# Fitting a nanobody to an Mga helix-turn-helix protein

How does a binder grip a surface where oily and charged groups sit side by side? Hydrophobic side chains gain from being covered, while charges pay for losing their water unless they find a partner. This site poses both problems, with leucines, prolines, a valine and a phenylalanine lying among lysines, asparagines and a glutamate.

The target is an Mga helix-turn-helix domain-containing protein from Weissella diestrammenae, possibly just one domain of it, and the binder is a nanobody. All structures and binding effects here are computed, not measured, and may be mistaken.

Target sequence: MNGEIMEIDNFFLNSRDIEKVQLIEFLLKINESIIEFDTIATEMFLSDYLIKQAVKDINLDALSINLPVLLEVKKRTIIKKPFLSRFINLQLRKLYFEHSENAIFSSHQSLLKKKLRL

Starting nanobody: QVQLQESGGGLVQAGGSLRLSCAASGSTSGINTMGWYRQAPGKEREFVATIFGGDGTAYADSVKGRFTISRDNAKNTVYLQMNSLKPEDTAVYYCAVDDILGPEGYPIETYWGQGTQVTVSS

Modelled complex:
Amino acid sequence: MNGEIMEIDNFFLNSRDIEKVQLIEFLLKINESIIEFDTIATEMFLSDYLIKQAVKDINLDALSINLPVLLEVKKRTIIKKPFLSRFINLQLRKLYFEHSENAIFSSHQSLLKKKLRL
Amino acid sequence: QVQLQESGGGLVQAGGSLRLSCAASGSTSGINTMGWYRQAPGKEREFVATIFGGDGTAYADSVKGRFTISRDNAKNTVYLQMNSLKPEDTAVYYCAVDDILGPEGYPIETYWGQGTQVTVSS
């Protein structure tokens, strides 16, 4: 198990990617396939709008790396697709880590350009 | 709107085989995932098999090694080959597709067929 890698990656993630990682981890802990928004709001302090947005963004991320749609929103519930797994979570975590690396490199290049102009 | 039509169900002896088909019609350009679920009397509908993306597949543990999912993308048709059938496989089998309306990740819609009965006698 690569739990240590997941901890390190969280430190560098932006806040939106952190929310998605946290939601997936929470959903993987629950045996039930249908989770009420109120349960998620209590655990993660997310509004209905943010829950819906996180689900949408998770599905987009999955699609971008040729994974299937993972989550459905129906009324005020999340329905987990049965193939949502720890393996799929690792693939998404790799994507989010790569995103944070690109952001760090871009910020470093911007800072170097600013220093040279001084 | 997607419409689904299942076929290939019927009565078969234990140890026998059946092949289910499900043809999707209508607005099919957004179909992402095609699969099969089943529901026995008095039980919840349960996942059987799905096919997605670059021919990725997933199966319920109870059917691994016996059932094979495949598809024909040109016909928007998914197939379930069911071998070594057991009385426990008796159920109404439902085709399901997950539709996405574009790359922006709109609300997912799951469309269901009417179901086809599979009965496995001992």

Numbering is sequential along each chain and follows no antibody scheme. In the starting model, the nanobody's CDR1 and CDR2 loops meet the target loop at P68 and V69, its framework and CDR2 cover target P82 and F83, and CDR3 reaches target L63, V69, E72 and K81. Mutations are always in the nanobody, and each mutant is compared with its parent, the best design so far.

## 1. T110S

T110S in CDR3 reduces predicted binding. The parent's threonine hydrogen-bonds to target E72 and K81, whereas the mutant has no reliable docked structure. Serine keeps the hydroxyl but lacks the methyl group, which may help orient it in this parent. Threonine stays.

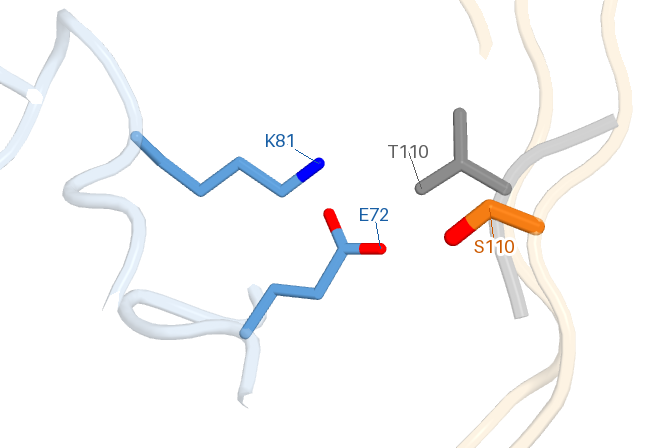
T110S overlaid on the parent's pose near target E72 and K81, with the old side chain gray, the new one orange and target residues blue. Only one of the repeated predictions is pictured each time, with dashes for its possible hydrogen bonds; the text goes by what most predictions agree on, which may be fewer bonds.

## 2. P103E

With P103E, also in CDR3, predicted affinity increases. Neither residue keeps a persistent contact with the target, so the contacts do not explain the gain. Replacing proline frees the backbone, and glutamate adds a water-friendly charge; either could act indirectly. This mutant becomes the parent.

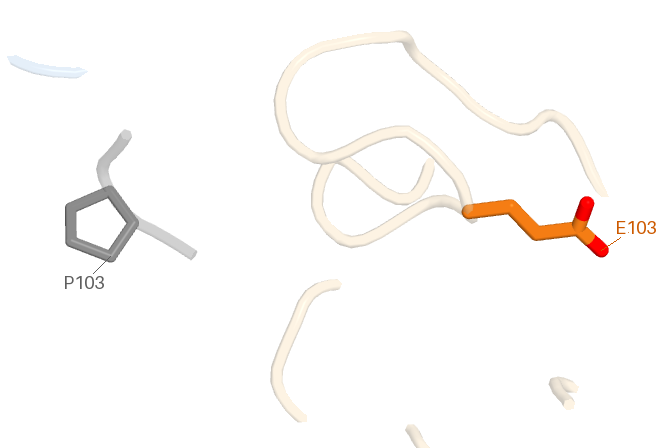
P103E, with the previous binder overlaid on the new pose and no target residue near enough to show.

## 3. F52I

F52I in CDR2 is predicted to be severely damaging. The phenylalanine rests against target P68, and with isoleucine the complex cannot be modelled with confidence. Aromatic faces pair well with proline rings, so a branched aliphatic chain may be the wrong shape despite being hydrophobic. F52 is retained.

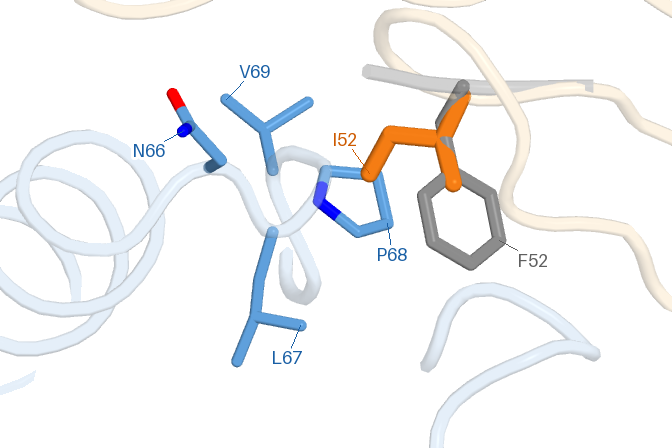
F52I placed on the parent's pose beside target N66, L67, P68 and V69.

## 4. T110S

T110S, now in the parent carrying E103, ranks lower. Here the threonine only grazes target E72 and K81, yet serine again leaves the binding mode uncertain. Such light contacts hardly account for the loss, and an effect on local backbone shape is possible. The mutation is dropped.

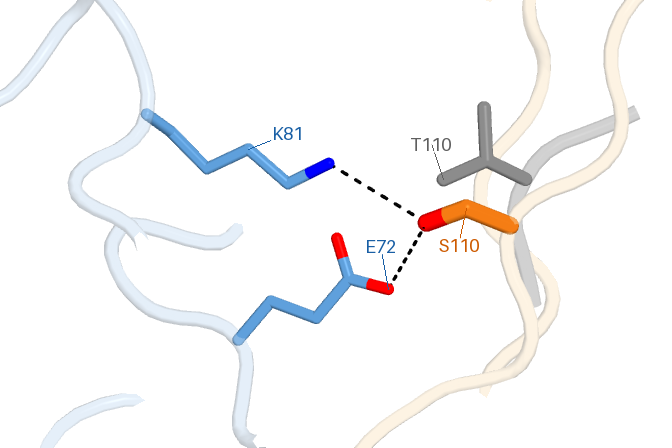
T110S near target E72 and K81.

## 5. D99V and L101I

Computed binding goes up sharply with D99V and L101I together. Neither CDR3 position engages the target consistently, before or after, but nanobody Y106 gains packing against N59 and L63 on the target helix.

Both new side chains branch at the beta carbon, restricting the backbone, and D99V also removes a charge. They may settle the loop into a better shape, though their contributions cannot be separated. Both are carried forward.

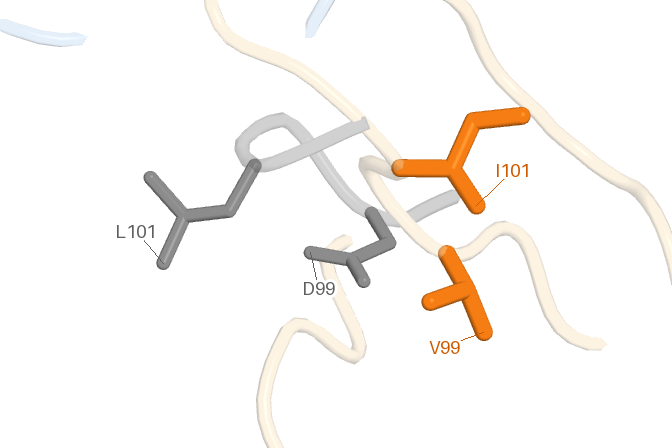
D99V and L101I, with no target residue within drawing range.

## 6. G105V

Predicted affinity decreases with G105V in CDR3. Glycine just brushes target K56 and N59, while valine presses against both and also against L60 and L63. Meanwhile nanobody Y106 loses target N59, L60 and L63 and moves to K56.

Valine appears to take over its neighbor's surface, and may also strain a turn that suits glycine. A mutation's new contacts must be weighed against those it displaces. G105 stays.

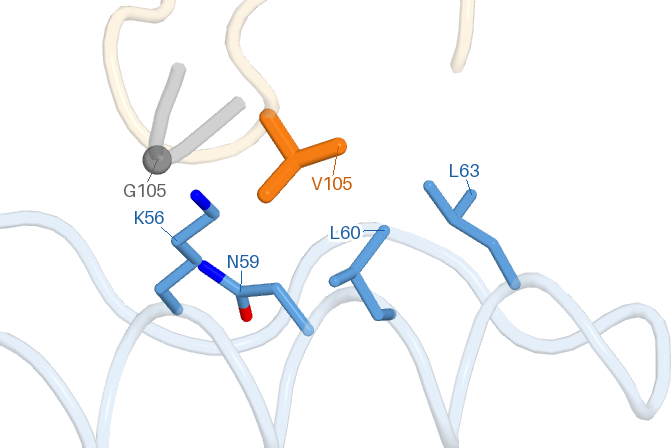
G105V against target K56, N59, L60 and L63, with the previous binder overlaid on the new pose.

## 7. A58I

A58I in CDR2 lowers computed binding. Alanine has only a glancing contact with target F83, whereas isoleucine lies against F83 and I88. That looks like a good hydrophobic match, so the contacts leave the result unexplained; the extra bulk may carry a hidden cost. The parent is kept.

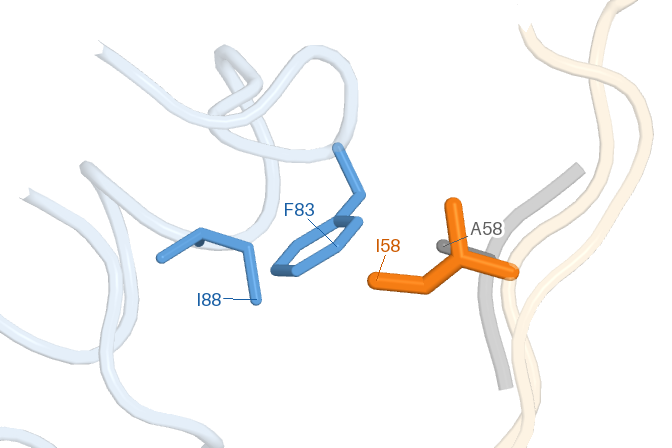
A58I beside target F83 and I88.

## 8. F52Q and D98T

The mutant combining F52Q in CDR2 with D98T in CDR3 ranks far lower. F52 covers target L67 and P68, but glutamine reaches only P68. D98 forms a salt bridge with target K81, while threonine instead hydrogen-bonds to target N66, including its backbone.

The nanobody docks differently, so these bonds belong to another arrangement. Losing the ring, the charge or both could be responsible. Neither mutation is kept.

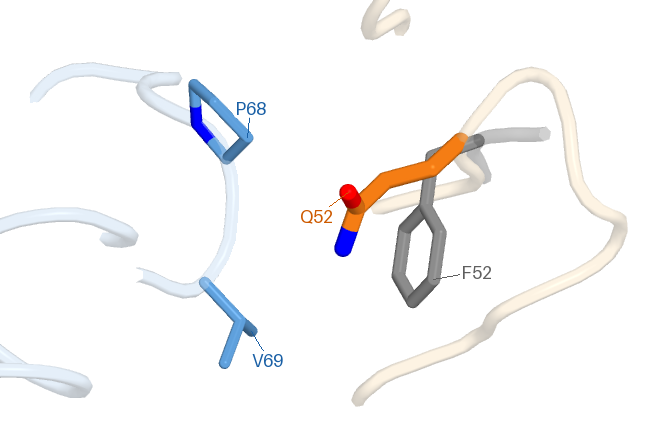
F52Q near target P68 and V69, with the previous binder overlaid on the new pose.

## 9. T50L

Predicted binding falls steeply with T50L in CDR2. Threonine sits against target F83, and the leucine mutant yields no trustworthy pose. Leucine normally suits an aromatic neighbor, but this space may be too tight for it, or the threonine hydroxyl may support the nanobody's own structure. T50 remains.

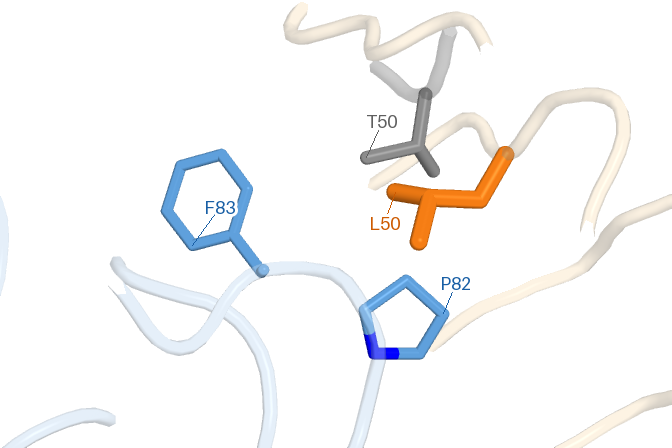
T50L next to target P82 and F83.

## 10. D98T and Y106F

Pairing D98T with Y106F in CDR3 reduces predicted affinity. Phenylalanine preserves the tyrosine's packing against target N59, L60 and L63. Threonine gives up the salt bridge to target K81 and finds no lasting partner. The missing charge pair is the likelier cause, although the lost tyrosine hydroxyl cannot be ruled out. Both are discarded.

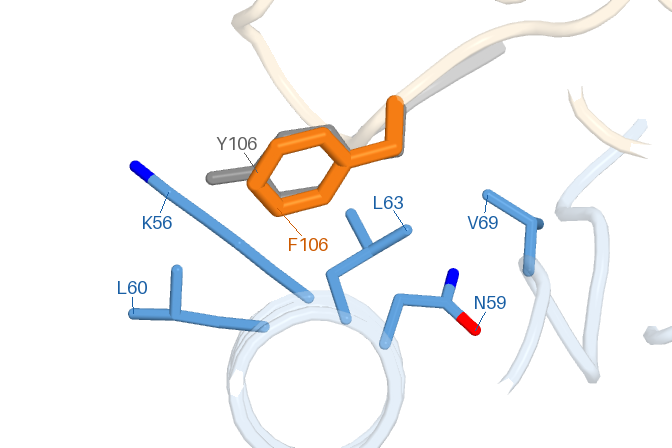
Y106F among target K56, N59, L60, L63 and V69.

## 11. F52I and Y106I

Together, F52I and Y106I are predicted to be highly damaging. The parent's F52 ring covers target L67 and P68, and its Y106 ring lies along target N59, L60 and L63. The mutant has no dependable placement. F52I alone caused a large drop earlier, so this says little about isoleucine at 106. The parent stands.

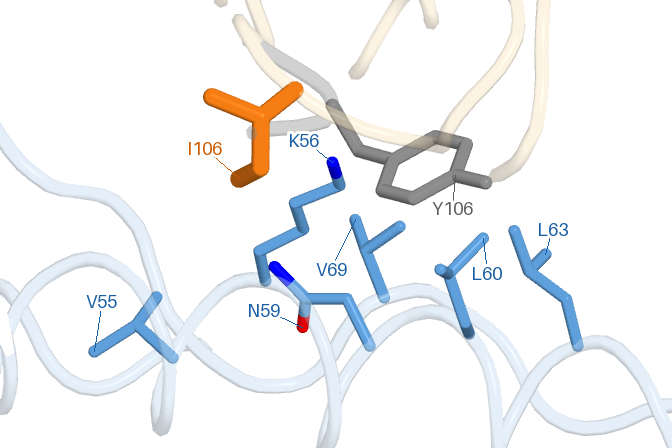
Y106I near target V55, K56, N59, L60, L63 and V69.

## 12. F52E and E103N

Computed binding goes down sharply with F52E and E103N, and no convincing complex emerges. The parent's E103 has no regular target partner, while F52 shields target L67 and P68. Glutamate would put a charge against those nonpolar groups, a plausible penalty, though E103N may contribute. Neither is adopted.

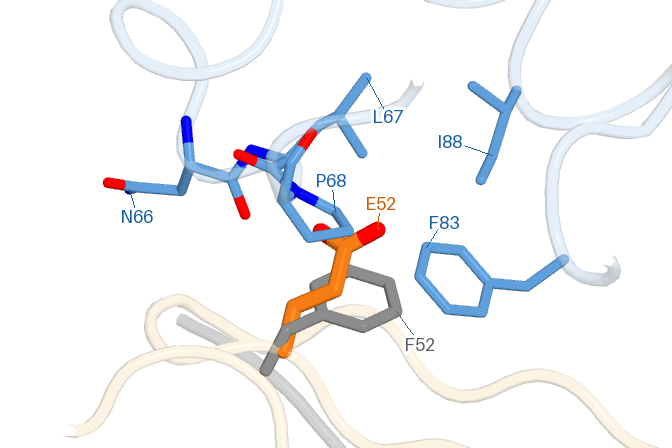
F52E overlaid on the parent's pose near target N66, L67, P68, F83 and I88.

## 13. I108F

I108F in CDR3 ranks below the parent. Isoleucine contacts target V69 and E72, and phenylalanine extends this to L71 and K81. Nanobody Y106 also gains target K56 and T110 hydrogen-bonds to target K81, but nanobody I100 loses target V69. The larger ring may push the loop out of its preferred fit, though the contacts alone do not settle this. I108 stays.

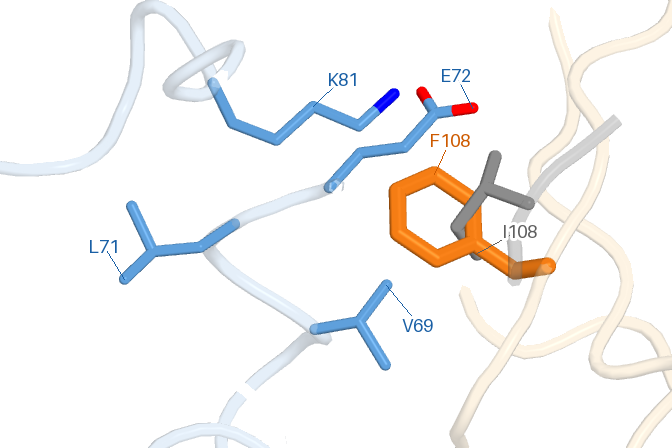
I108F beside target V69, L71, E72 and K81.

## 14. D98G

Predicted affinity decreases greatly with D98G. Glycine removes the carboxylate that pairs with target K81, and the docking becomes unreliable. This single mutation shows that position 98 matters in the models. The salt bridge is the probable reason, consistent with both D98T mutants, although glycine may also loosen CDR3. D98 is retained.

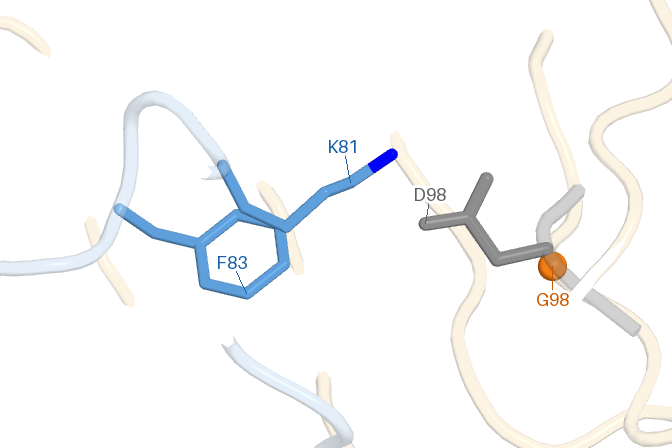
D98G placed on the parent's pose near target K81 and F83.

## 15. I100V and I108P

Predicted binding is much reduced by I100V with I108P. In the parent, I100 touches target L63 and V69, and I108 touches target V69 and E72; the mutant cannot be positioned with confidence. Valine shortens one hydrophobic contact, while proline constrains the backbone and removes its amide hydrogen. Either could disturb the cover over target V69, and neither is kept.

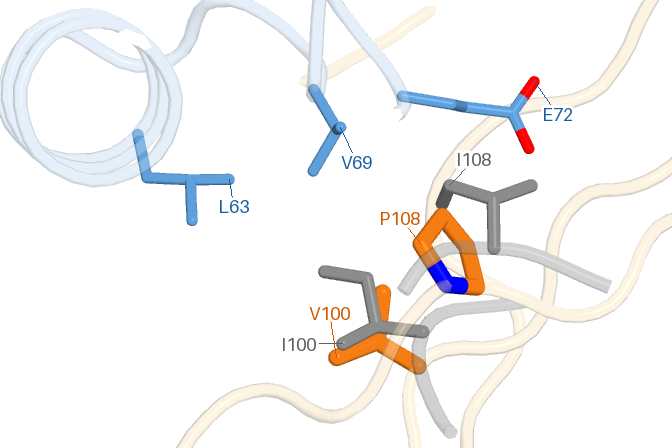
I100V and I108P overlaid on the parent's pose near target L63, V69 and E72.

## 16. Y106P

Y106P is predicted to be tolerated, ranking about level with the parent. Tyrosine lies against target N59, L60 and L63, while proline contacts L63 and V69. An aromatic ring is evidently not essential here, perhaps because a compact one finds other nonpolar surface. With no clear gain, Y106 stays.

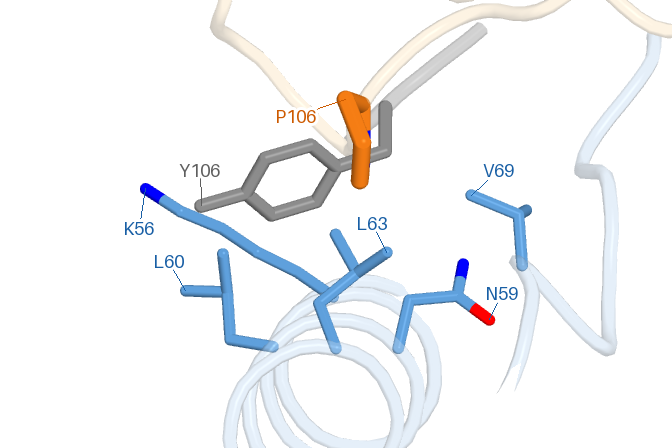
Y106P among target K56, N59, L60, L63 and V69.

## 17. I100K

Computed binding drops heavily with I100K. Isoleucine nestles against target L63 and V69, whereas the lysine mutant has no credible docked arrangement. Those hydrophobic residues offer nothing to offset a buried positive charge, which probably explains the loss. The parent keeps I100.

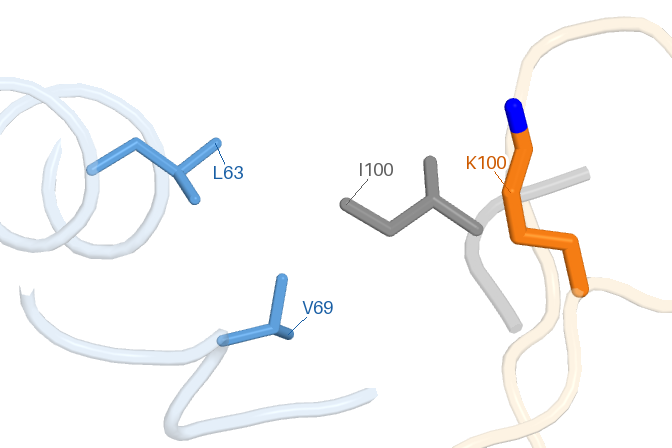
I100K beside target L63 and V69.

## 18. P107E

P107E in CDR3 improves predicted binding. Neither residue holds a contact with the target, but the neighbors shift. Nanobody Y106 gains packing against target K56 and a backbone hydrogen bond to target N59, while giving up its packing on N59 and L63. Nanobody I100 loses target V69.

Removing proline may let the loop adopt a better backbone geometry, and the added charge could also help. This mutant becomes the parent.

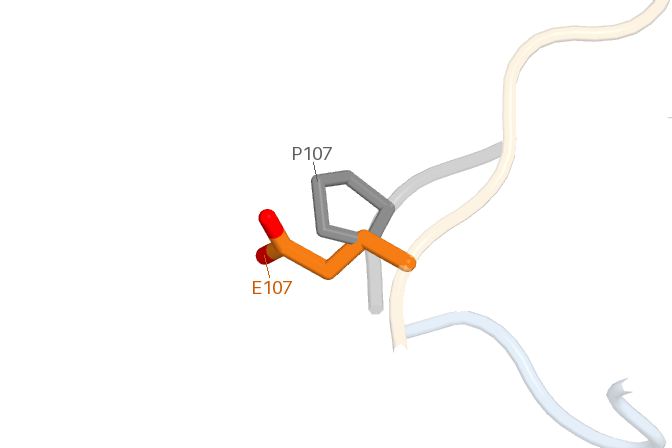
P107E, with no target residue close enough to appear.

## 19. T110S

In the parent carrying E107, T110S leaves predicted binding essentially unchanged. Threonine and serine both merely skim target K81. The earlier penalty is gone, perhaps because the altered CDR3 depends less on this position. A mutation's effect can change with its surroundings. T110 is kept.

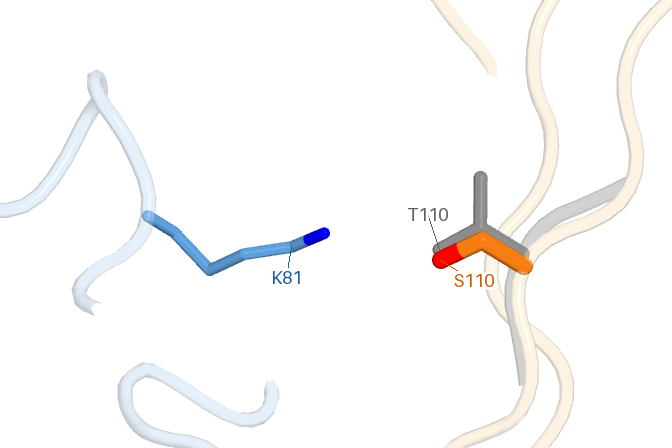
T110S near target K81.

## What this target wants

The best design is mutant 18, which carries D99V, L101I, P103E and P107E. It ranks far above the starting nanobody, and its interface is predicted with confidence.

Final nanobody: QVQLQESGGGLVQAGGSLRLSCAASGSTSGINTMGWYRQAPGKEREFVATIFGGDGTAYADSVKGRFTISRDNAKNTVYLQMNSLKPEDTAVYYCAVDVIIGEEGYEIETYWGQGTQVTVSS

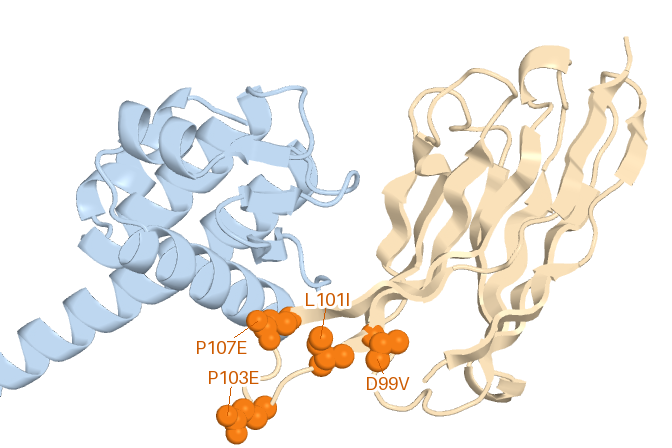
The final complex, with the target pale blue, the nanobody pale orange and the side chains that differ from the start as orange spheres.

The predictions favor keeping a close-fitting core: aromatic F52 against target L67 and P68, small T50 against target F83, hydrophobic I100 against target L63, and I108, in preference to a larger ring, against target V69 and E72. Acidic D98 supplies the partner for target K81.

Around this core, nanobody N32 hydrogen-bonds to the backbone of target V69, N32 and T33 touch target P68, framework Y37 and F47 cover target P82, and E104 forms a salt bridge with target K56. These positions were not mutated, so their importance is untested. Nanobody Y106 meets target K56, N59 and L60, though proline was tolerated there in an earlier parent.

The predicted gains come from CDR3 positions that make no lasting target contact: valine and isoleucine together at 99 and 101, and glutamate in place of proline at 103 and 107. They probably work by adjusting how the loop presents its other residues. The predictions argue against losing the ring at 52 or the acid at 98, putting lysine at 100, and adding bulk at 50, 58, 105 or 108, even where the larger side chain touches more of the target.